Client: The target is the KH domain of the RNA-binding protein KhpB from Streptococcus pneumoniae.

Target sequence: EQVATEVMAYVQTIIDDMDVEATLSNDYNRRSINLQIDTNEPGRIIGYHGKVLKALQLLAQNYLYNRYSRTFYVTINV

Starting antibody Fv, each chain numbered sequentially: VH: QVQLKESGPGLVAPSQSLSITCTVSGFPLANYAINWVRQPPGKGLEWLGMIILEDFTLYNSALKSRLSISKDNSKSQVFLKMNSLHTDDTARYYCARFVVFGMDYWGQGTTLTVSS VL: DIQMTQSPASLSASVGETVTITCRASGNIKDRLAWYQQKQGKSPQLLVYYADDLKDGVPSRFSGSGSGTQYSLKINSLQPEDFGSYYCQHGSIFSQTFGGGTKLEIK

Structure prediction before any mutation:
Amino acid sequence: EQVATEVMAYVQTIIDDMDVEATLSNDYNRRSINLQIDTNEPGRIIGYHGKVLKALQLLAQNYLYNRYSRTFYVTINV
Amino acid sequence: QVQLKESGPGLVAPSQSLSITCTVSGFPLANYAINWVRQPPGKGLEWLGMIILEDFTLYNSALKSRLSISKDNSKSQVFLKMNSLHTDDTARYYCARFVVFGMDYWGQGTTLTVSS
Amino acid sequence: DIQMTQSPASLSASVGETVTITCRASGNIKDRLAWYQQKQGKSPQLLVYYADDLKDGVPSRFSGSGSGTQYSLKINSLQPEDFGSYYCQHGSIFSQTFGGGTKLEIK
Repeated sequence: EQVATEVMAYVQTIIDDMDVEATLSNDYNRRSINLQIDTNEPGRIIGYHGKVLKALQLLAQNYLYNRYSRTFYVTINV
Repeated sequence: QVQLKESGPGLVAPSQSLSITCTVSGFPLANYAINWVRQPPGKGLEWLGMIILEDFTLYNSALKSRLSISKDNSKSQVFLKMNSLHTDDTARYYCARFVVFGMDYWGQGTTLTVSS
Repeated sequence: DIQMTQSPASLSASVGETVTITCRASGNIKDRLAWYQQKQGKSPQLLVYYADDLKDGVPSRFSGSGSGTQYSLKINSLQPEDFGSYYCQHGSIFSQTFGGGTKLEIK
């Protein structure tokens, strides 16, 4: 739960830099973390052919790998 | 262990183009963003750009028209290309891995001299 | 774009002294600040990220602090290997900005 909350805060920080208003929630099962992004501007989070979402996914996974000795996985949905 | 190593031509004439390769090891390049940073002799650090995905790259706006960053994940290589070189482009060029808004591992750098 | 003003530009100190280097941002950077050490002729090395998180392997005599627009790197009980240049950096996914650097020299 703490891991899920921390990676969610990290992703929120990135989204704030994009000037997109969004509400994030998380779901956790063992080492799998799902982040849900709710926004009125989903196209800005997804980007052309999903490129922005793919970049967010990479950065969030890097955060988990860097901060924890056990491997956690994150999936981001809009 | 995590390593990055830059390789470039060393000396180039003005108006020519630069191509530098960053070869990484100890981590899968596909999963990490890579920055390019340069440092003129005796001066500070200047960010050039960052590649996050093969088709998602960001550039320093002042240099954007002359820069191209690309990567080949299967070869663990990141490429920096810069056109229309000036003597002011003389610097040590670094690649560095981006994590948590910082650059946790840096290459040793390669020196480019632009001179006739 | 955020501008980073680093001070002082140079600093002389003796082994065993405590020194503080400061970076001021032109706007609130929300702790997204890193500190680097660069010894002469070498590449930069990350010391601190996220304002106050020490990178693994960095001696505990280094510490980062600050919030908002003002951040500091403190080096307690200077050692001979601590002399060199120091840079702060604000990082976002859109751009990276380095401070002008601080050259720390032996007195």

Consultant: All structures and outcomes here come from computed predictions of the interface, not from measurements.

Client: The first round is VL Q96→G, in CDR-L3. What happens?

Consultant: Predicted binding is essentially unchanged. Neither glutamine nor glycine keeps steady contact with the target. Elsewhere, VL S92 and I93 reach target D17 and L59, while VH V100 leaves target N66. The starting design remains the incumbent.

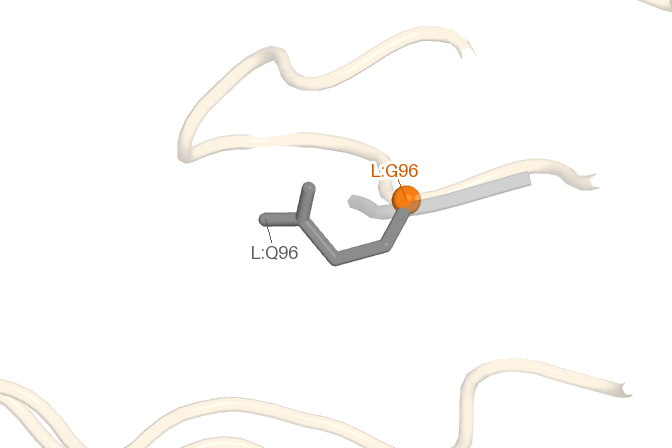
VL Q96→G, with the old side chain gray and the new one orange; target residues, blue in these close-ups, are too distant to appear here. Only one of the repeated predictions is pictured each time, with dashes for its possible hydrogen bonds; some don't hold up in repeat predictions, and the text doesn't count them.

Client: What about VH N31→Q + VL I93→V?

Consultant: The pair is predicted to boost binding, and it becomes the incumbent. In CDR-H1, Q31 keeps the backbone hydrogen bond to target N62, adds hydrogen bonds to target Y65 and R70, and rests against Y65, presumably thanks to its longer reach. In CDR-L3, V93 retains target I14 and also meets L59. Either substitution could be responsible.

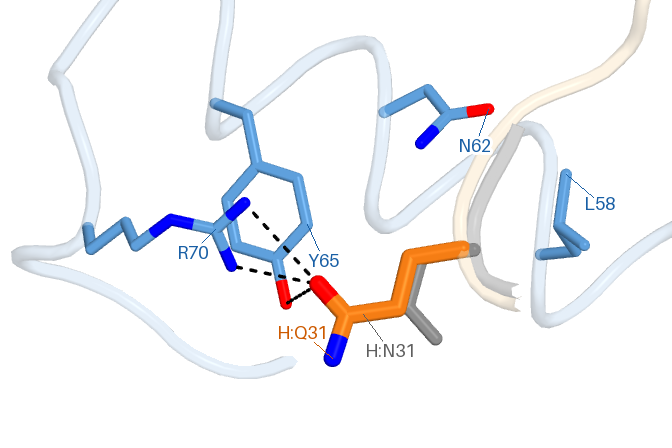
VH N31→Q beside target L58, N62, Y65 and R70.

Client: And VH F56→A, in CDR-H2?

Consultant: That is expected to hurt. The phenylalanine covers target K51, V52 and A55, a helical patch that alanine is too short to reach. Uncovering this largely nonpolar surface probably outweighs a new contact between VL Y49 and target N66. F56 stays.

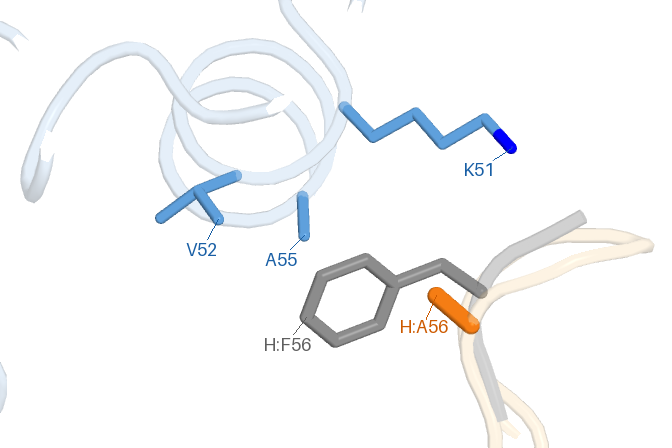
VH F56→A with target K51, V52 and A55.

Client: How does VL R32→S + VL V93→Y fare?

Consultant: It is a predicted loss, so neither is kept. In CDR-L1, serine gives up arginine's contact with target T13 and its salt bridge to D17. Y93 touches target I14 and M18 and makes a backbone hydrogen bond to D17, but loses L59. Either change, or both, could account for the cost.

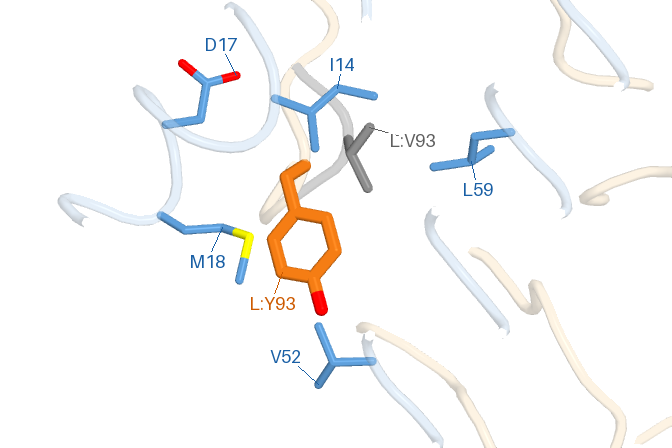
VL V93→Y among target I14, D17, M18, V52 and L59.

Client: What does VL D53→T do in CDR-L2?

Consultant: It makes little predicted difference, and the incumbent stands. The aspartate's salt bridge to target R67 disappears, and threonine finds no lasting partner. That suggests the bridge is worth little, as can happen when charged groups are equally well served by water.

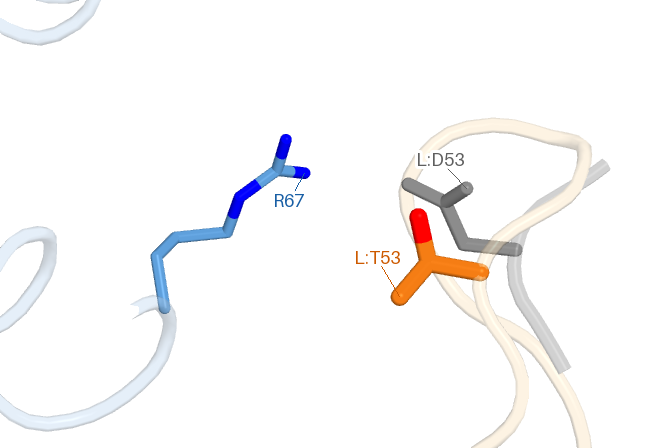
VL D53→T near target R67.

Client: Next is VH F101→L, in CDR-H3.

Consultant: This is predicted to destabilize the complex severely. The phenylalanine lies across target Y10, T13 and I14, whereas leucine reaches only Y10. New contacts from VL Y49 and Y50 do not compensate. Being hydrophobic seems insufficient here, since the helix face apparently needs the breadth of a ring. F101 is retained.

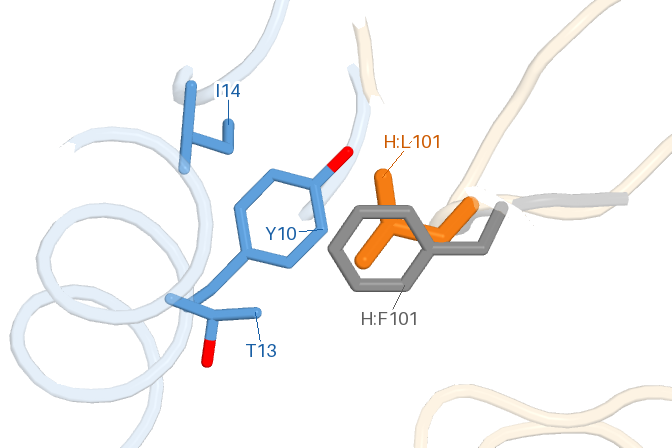
VH F101→L against target Y10, T13 and I14.

Client: And VL R32→Q on its own?

Consultant: It is expected to help, and this design takes over as the incumbent. Glutamine still lies against target T13 and replaces the salt bridge to D17 with a hydrogen bond. VL K30 now pairs with D17, while VL Y49 and Y50 meet target R67 and Y10. A neutral side chain may leave room for the lysine's charge while preserving the contacts that serine lost.

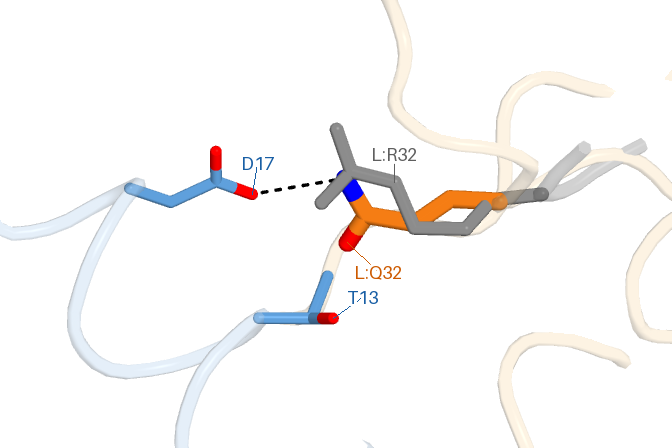
VL R32→Q with target T13 and D17.

Client: What comes of VH F56→D?

Consultant: A large predicted loss, and the substitution is dropped. No reliable binding arrangement emerges, so there are no new contacts to interpret. Although target K51 is nearby, a short, charged side chain is probably a poor replacement for a ring covering V52 and A55.

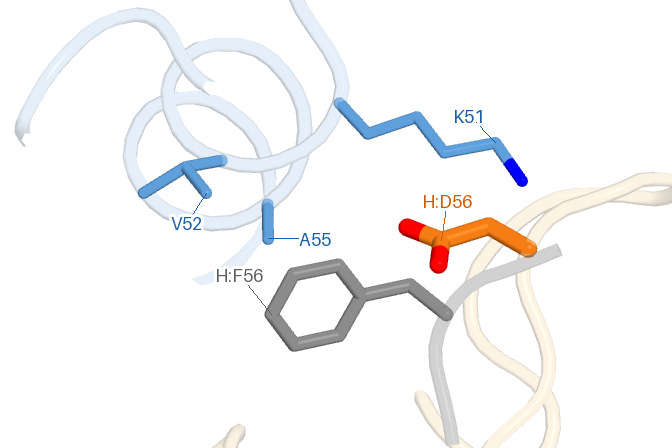
VH F56→D near target K51, V52 and A55.

Client: Suppose we take VL Q32→R + VL Y50→D.

Consultant: Together they are predicted to diminish binding, so the incumbent holds. R32 regains its salt bridge to target D17, but VL K30 and S92 lose their links to that residue. In CDR-L2, D50 trades tyrosine's contacts with target Y10 and Y63 for a salt bridge to R67. Restoring arginine undoes an earlier gain, so the aspartate's own effect is unclear.

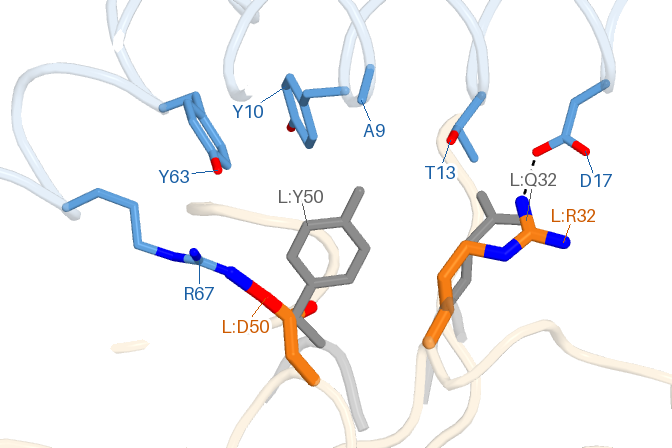
VL Y50→D + VL Q32→R with target Y10, T13, D17, Y63 and R67.

Client: How about VH I52→W + VL Y49→E?

Consultant: This is expected to hurt badly, with no dependable placement of the antibody, and both are discarded. In the incumbent, I52 of CDR-H2 sits against target A55 and L58, and the framework residue Y49 touches target R67. Tryptophan may crowd the helix, and glutamate removes an aromatic surface, but their effects cannot be separated.

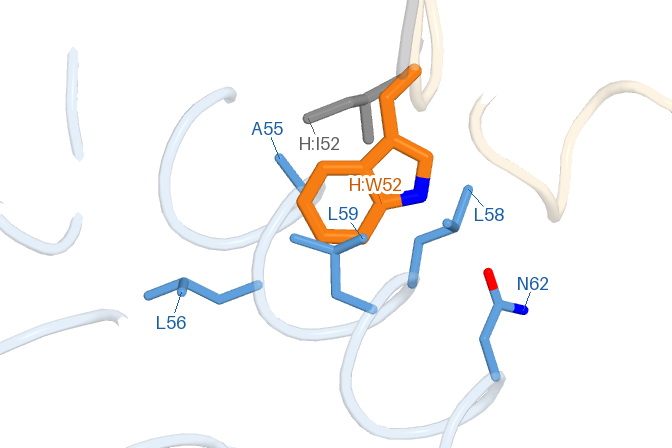
VH I52→W laid onto the incumbent's pose, with target A55, L56, L58, L59 and N62.

Client: What follows from VH L53→V + VH R97→H?

Consultant: The pair is predicted to diminish binding sharply and is not kept. In CDR-H2, L53 spans target K51, K54 and A55, while the shorter valine touches only K54. Position 97 in CDR-H3 has no steady target contact either way, though it could support the loop's shape. VL Y49 and Y50 also lose their target contacts, so the damage may extend beyond either site.

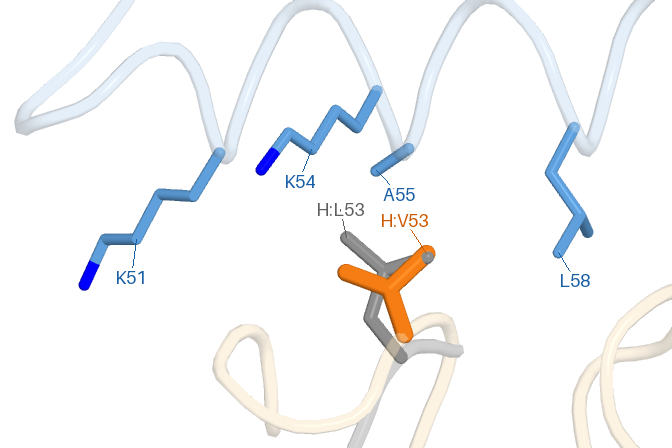
VH L53→V beside target K51, K54, A55 and L58.

Client: And VH Y32→E, in CDR-H1?

Consultant: The prediction is about level, leaving the incumbent in place. Tyrosine leans on target N62, and glutamate hydrogen-bonds to it instead. An asparagine can accommodate either kind of neighbor, which may explain the tolerance.

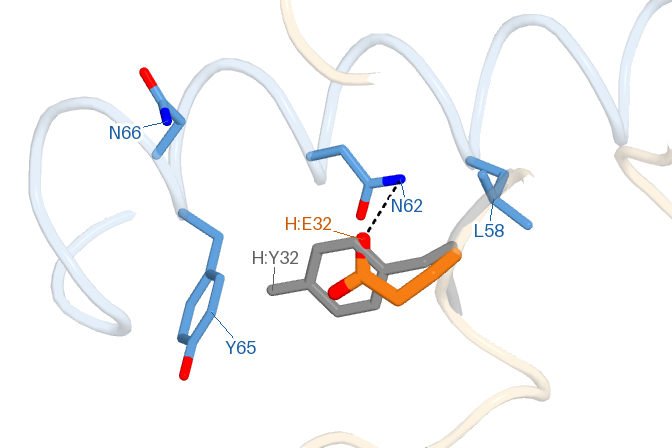
VH Y32→E with target L58, N62, Y65 and N66.

Client: What is the outlook for VH V99→N?

Consultant: It is predicted to destabilize the complex, so valine stays. This CDR-H3 residue touches target N62 and N66. Asparagine keeps N62 and hydrogen-bonds to its backbone, but loses N66. The added bond may not repay the cost of drawing a polar amide out of water.

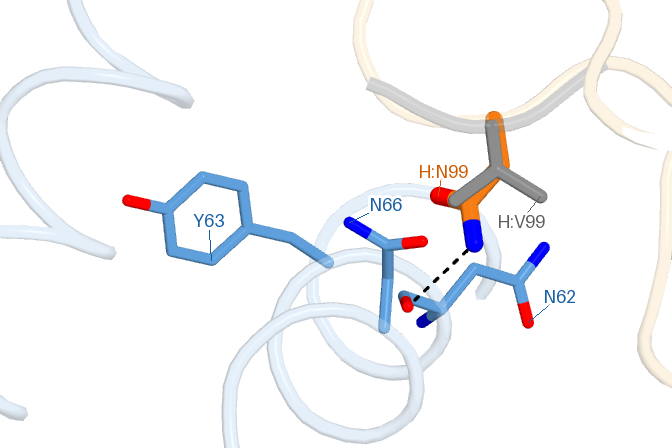
VH V99→N near target N62, Y63 and N66.

Client: What about VH F56→Y?

Consultant: It is expected to be roughly neutral, and the incumbent keeps phenylalanine. Tyrosine still covers target V52 and A55, though it loses K51. Alongside the alanine and aspartate results, this suggests that a ring over the nonpolar patch is what matters.

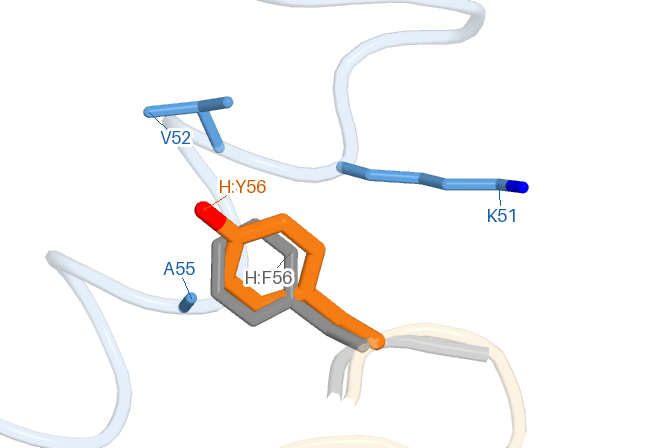
VH F56→Y against target K51, V52 and A55.

Client: And VL D53→L?

Consultant: That is a predicted gain, giving a new incumbent. Leucine replaces the salt bridge with close packing against target R67, which VL Y49 no longer touches. VH Q31 and Y32 also gain hydrogen bonds to target R70. Threonine removed the charge without benefit in an earlier design, so leucine's advantage may lie in reaching arginine's hydrocarbon stem.

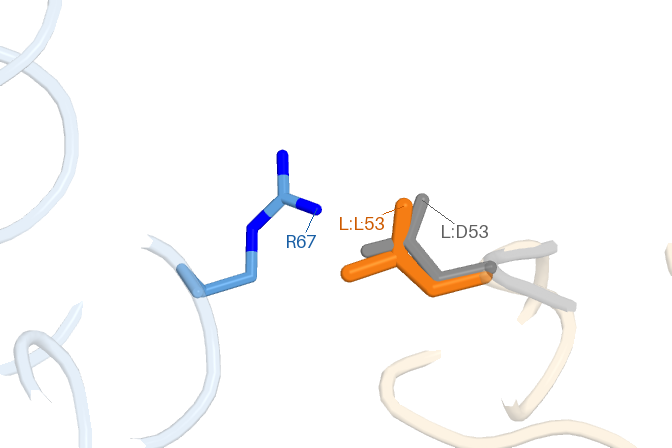
VL D53→L beside target R67.

Client: How does VH I52→L + VL K30→G turn out?

Consultant: The predicted loss is large, with no trustworthy pose, so neither is adopted. Glycine removes the CDR-L1 side chain that touches target D16 and forms a salt bridge with D17. Leucine changes the branching of the residue against target A55 and L58. Both substitutions tried at VH 52 come with a second change, so its own sensitivity remains uncertain.

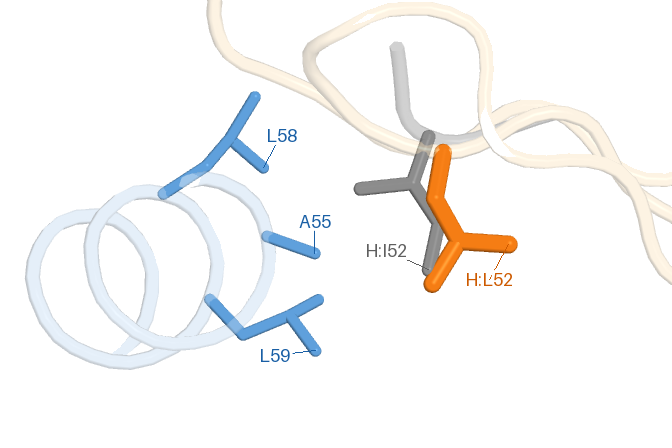
VH I52→L laid onto the incumbent's pose, with target A55, L58 and L59.

Client: What about VH D55→P, in CDR-H2?

Consultant: It is expected to hurt, and aspartate stays. Both residues touch target K51, so the local contacts do not explain the result. Proline may strain the loop, and farther away VH Y32 loses its hydrogen bond to target R70 while VL K30 leaves target D16.

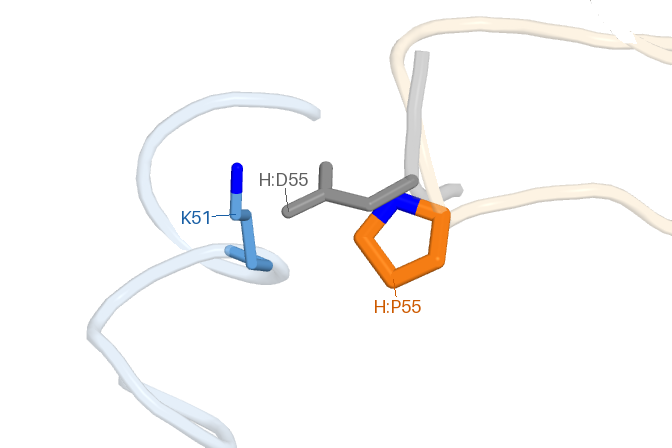
VH D55→P next to target K51.

Client: Which design is best overall?

Consultant: The one carrying VH N31→Q + VL R32→Q + VL D53→L + VL I93→V. It is a large predicted gain over the start, and its interface is modelled with confidence.

Final sequence: VH: QVQLKESGPGLVAPSQSLSITCTVSGFPLAQYAINWVRQPPGKGLEWLGMIILEDFTLYNSALKSRLSISKDNSKSQVFLKMNSLHTDDTARYYCARFVVFGMDYWGQGTTLTVSS VL: DIQMTQSPASLSASVGETVTITCRASGNIKDQLAWYQQKQGKSPQLLVYYADLLKDGVPSRFSGSGSGTQYSLKINSLQPEDFGSYYCQHGSVFSQTFGGGTKLEIK

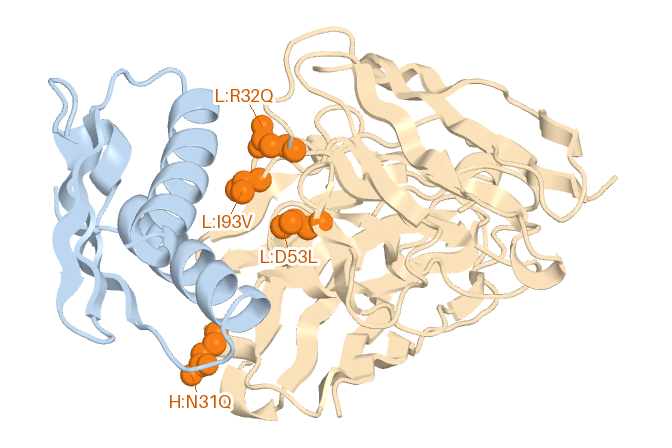
The final complex, with the target pale blue, the binder pale orange and the side chains that differ from the start as orange spheres.

Client: So what does this target want from a binder?

Consultant: The predictions favor broad, nonpolar coverage of its helices. The clearest needs are phenylalanine at VH 101, across target Y10, T13 and I14, and phenylalanine or tyrosine at VH 56, over target V52 and A55. VH I52, L53, F98 and V100, with VL Y50, V93 and F94, extend that coverage, though their individual contributions are not isolated.

Around it, they favor selective polar contacts. Target D17 is served by a neutral VL Q32 alongside VL K30 and S92, while VH Q31 reaches target N62 and R70. Beside target R67, leucine at VL 53 is preferred to aspartate.

The predictions argue against shrinking either key aromatic residue, or placing aspartate at VH 56, asparagine at VH 99 or proline at VH 55. They also advise against assuming that a salt bridge is the best option, since giving one up improves modelled binding at both VL 32 and VL 53.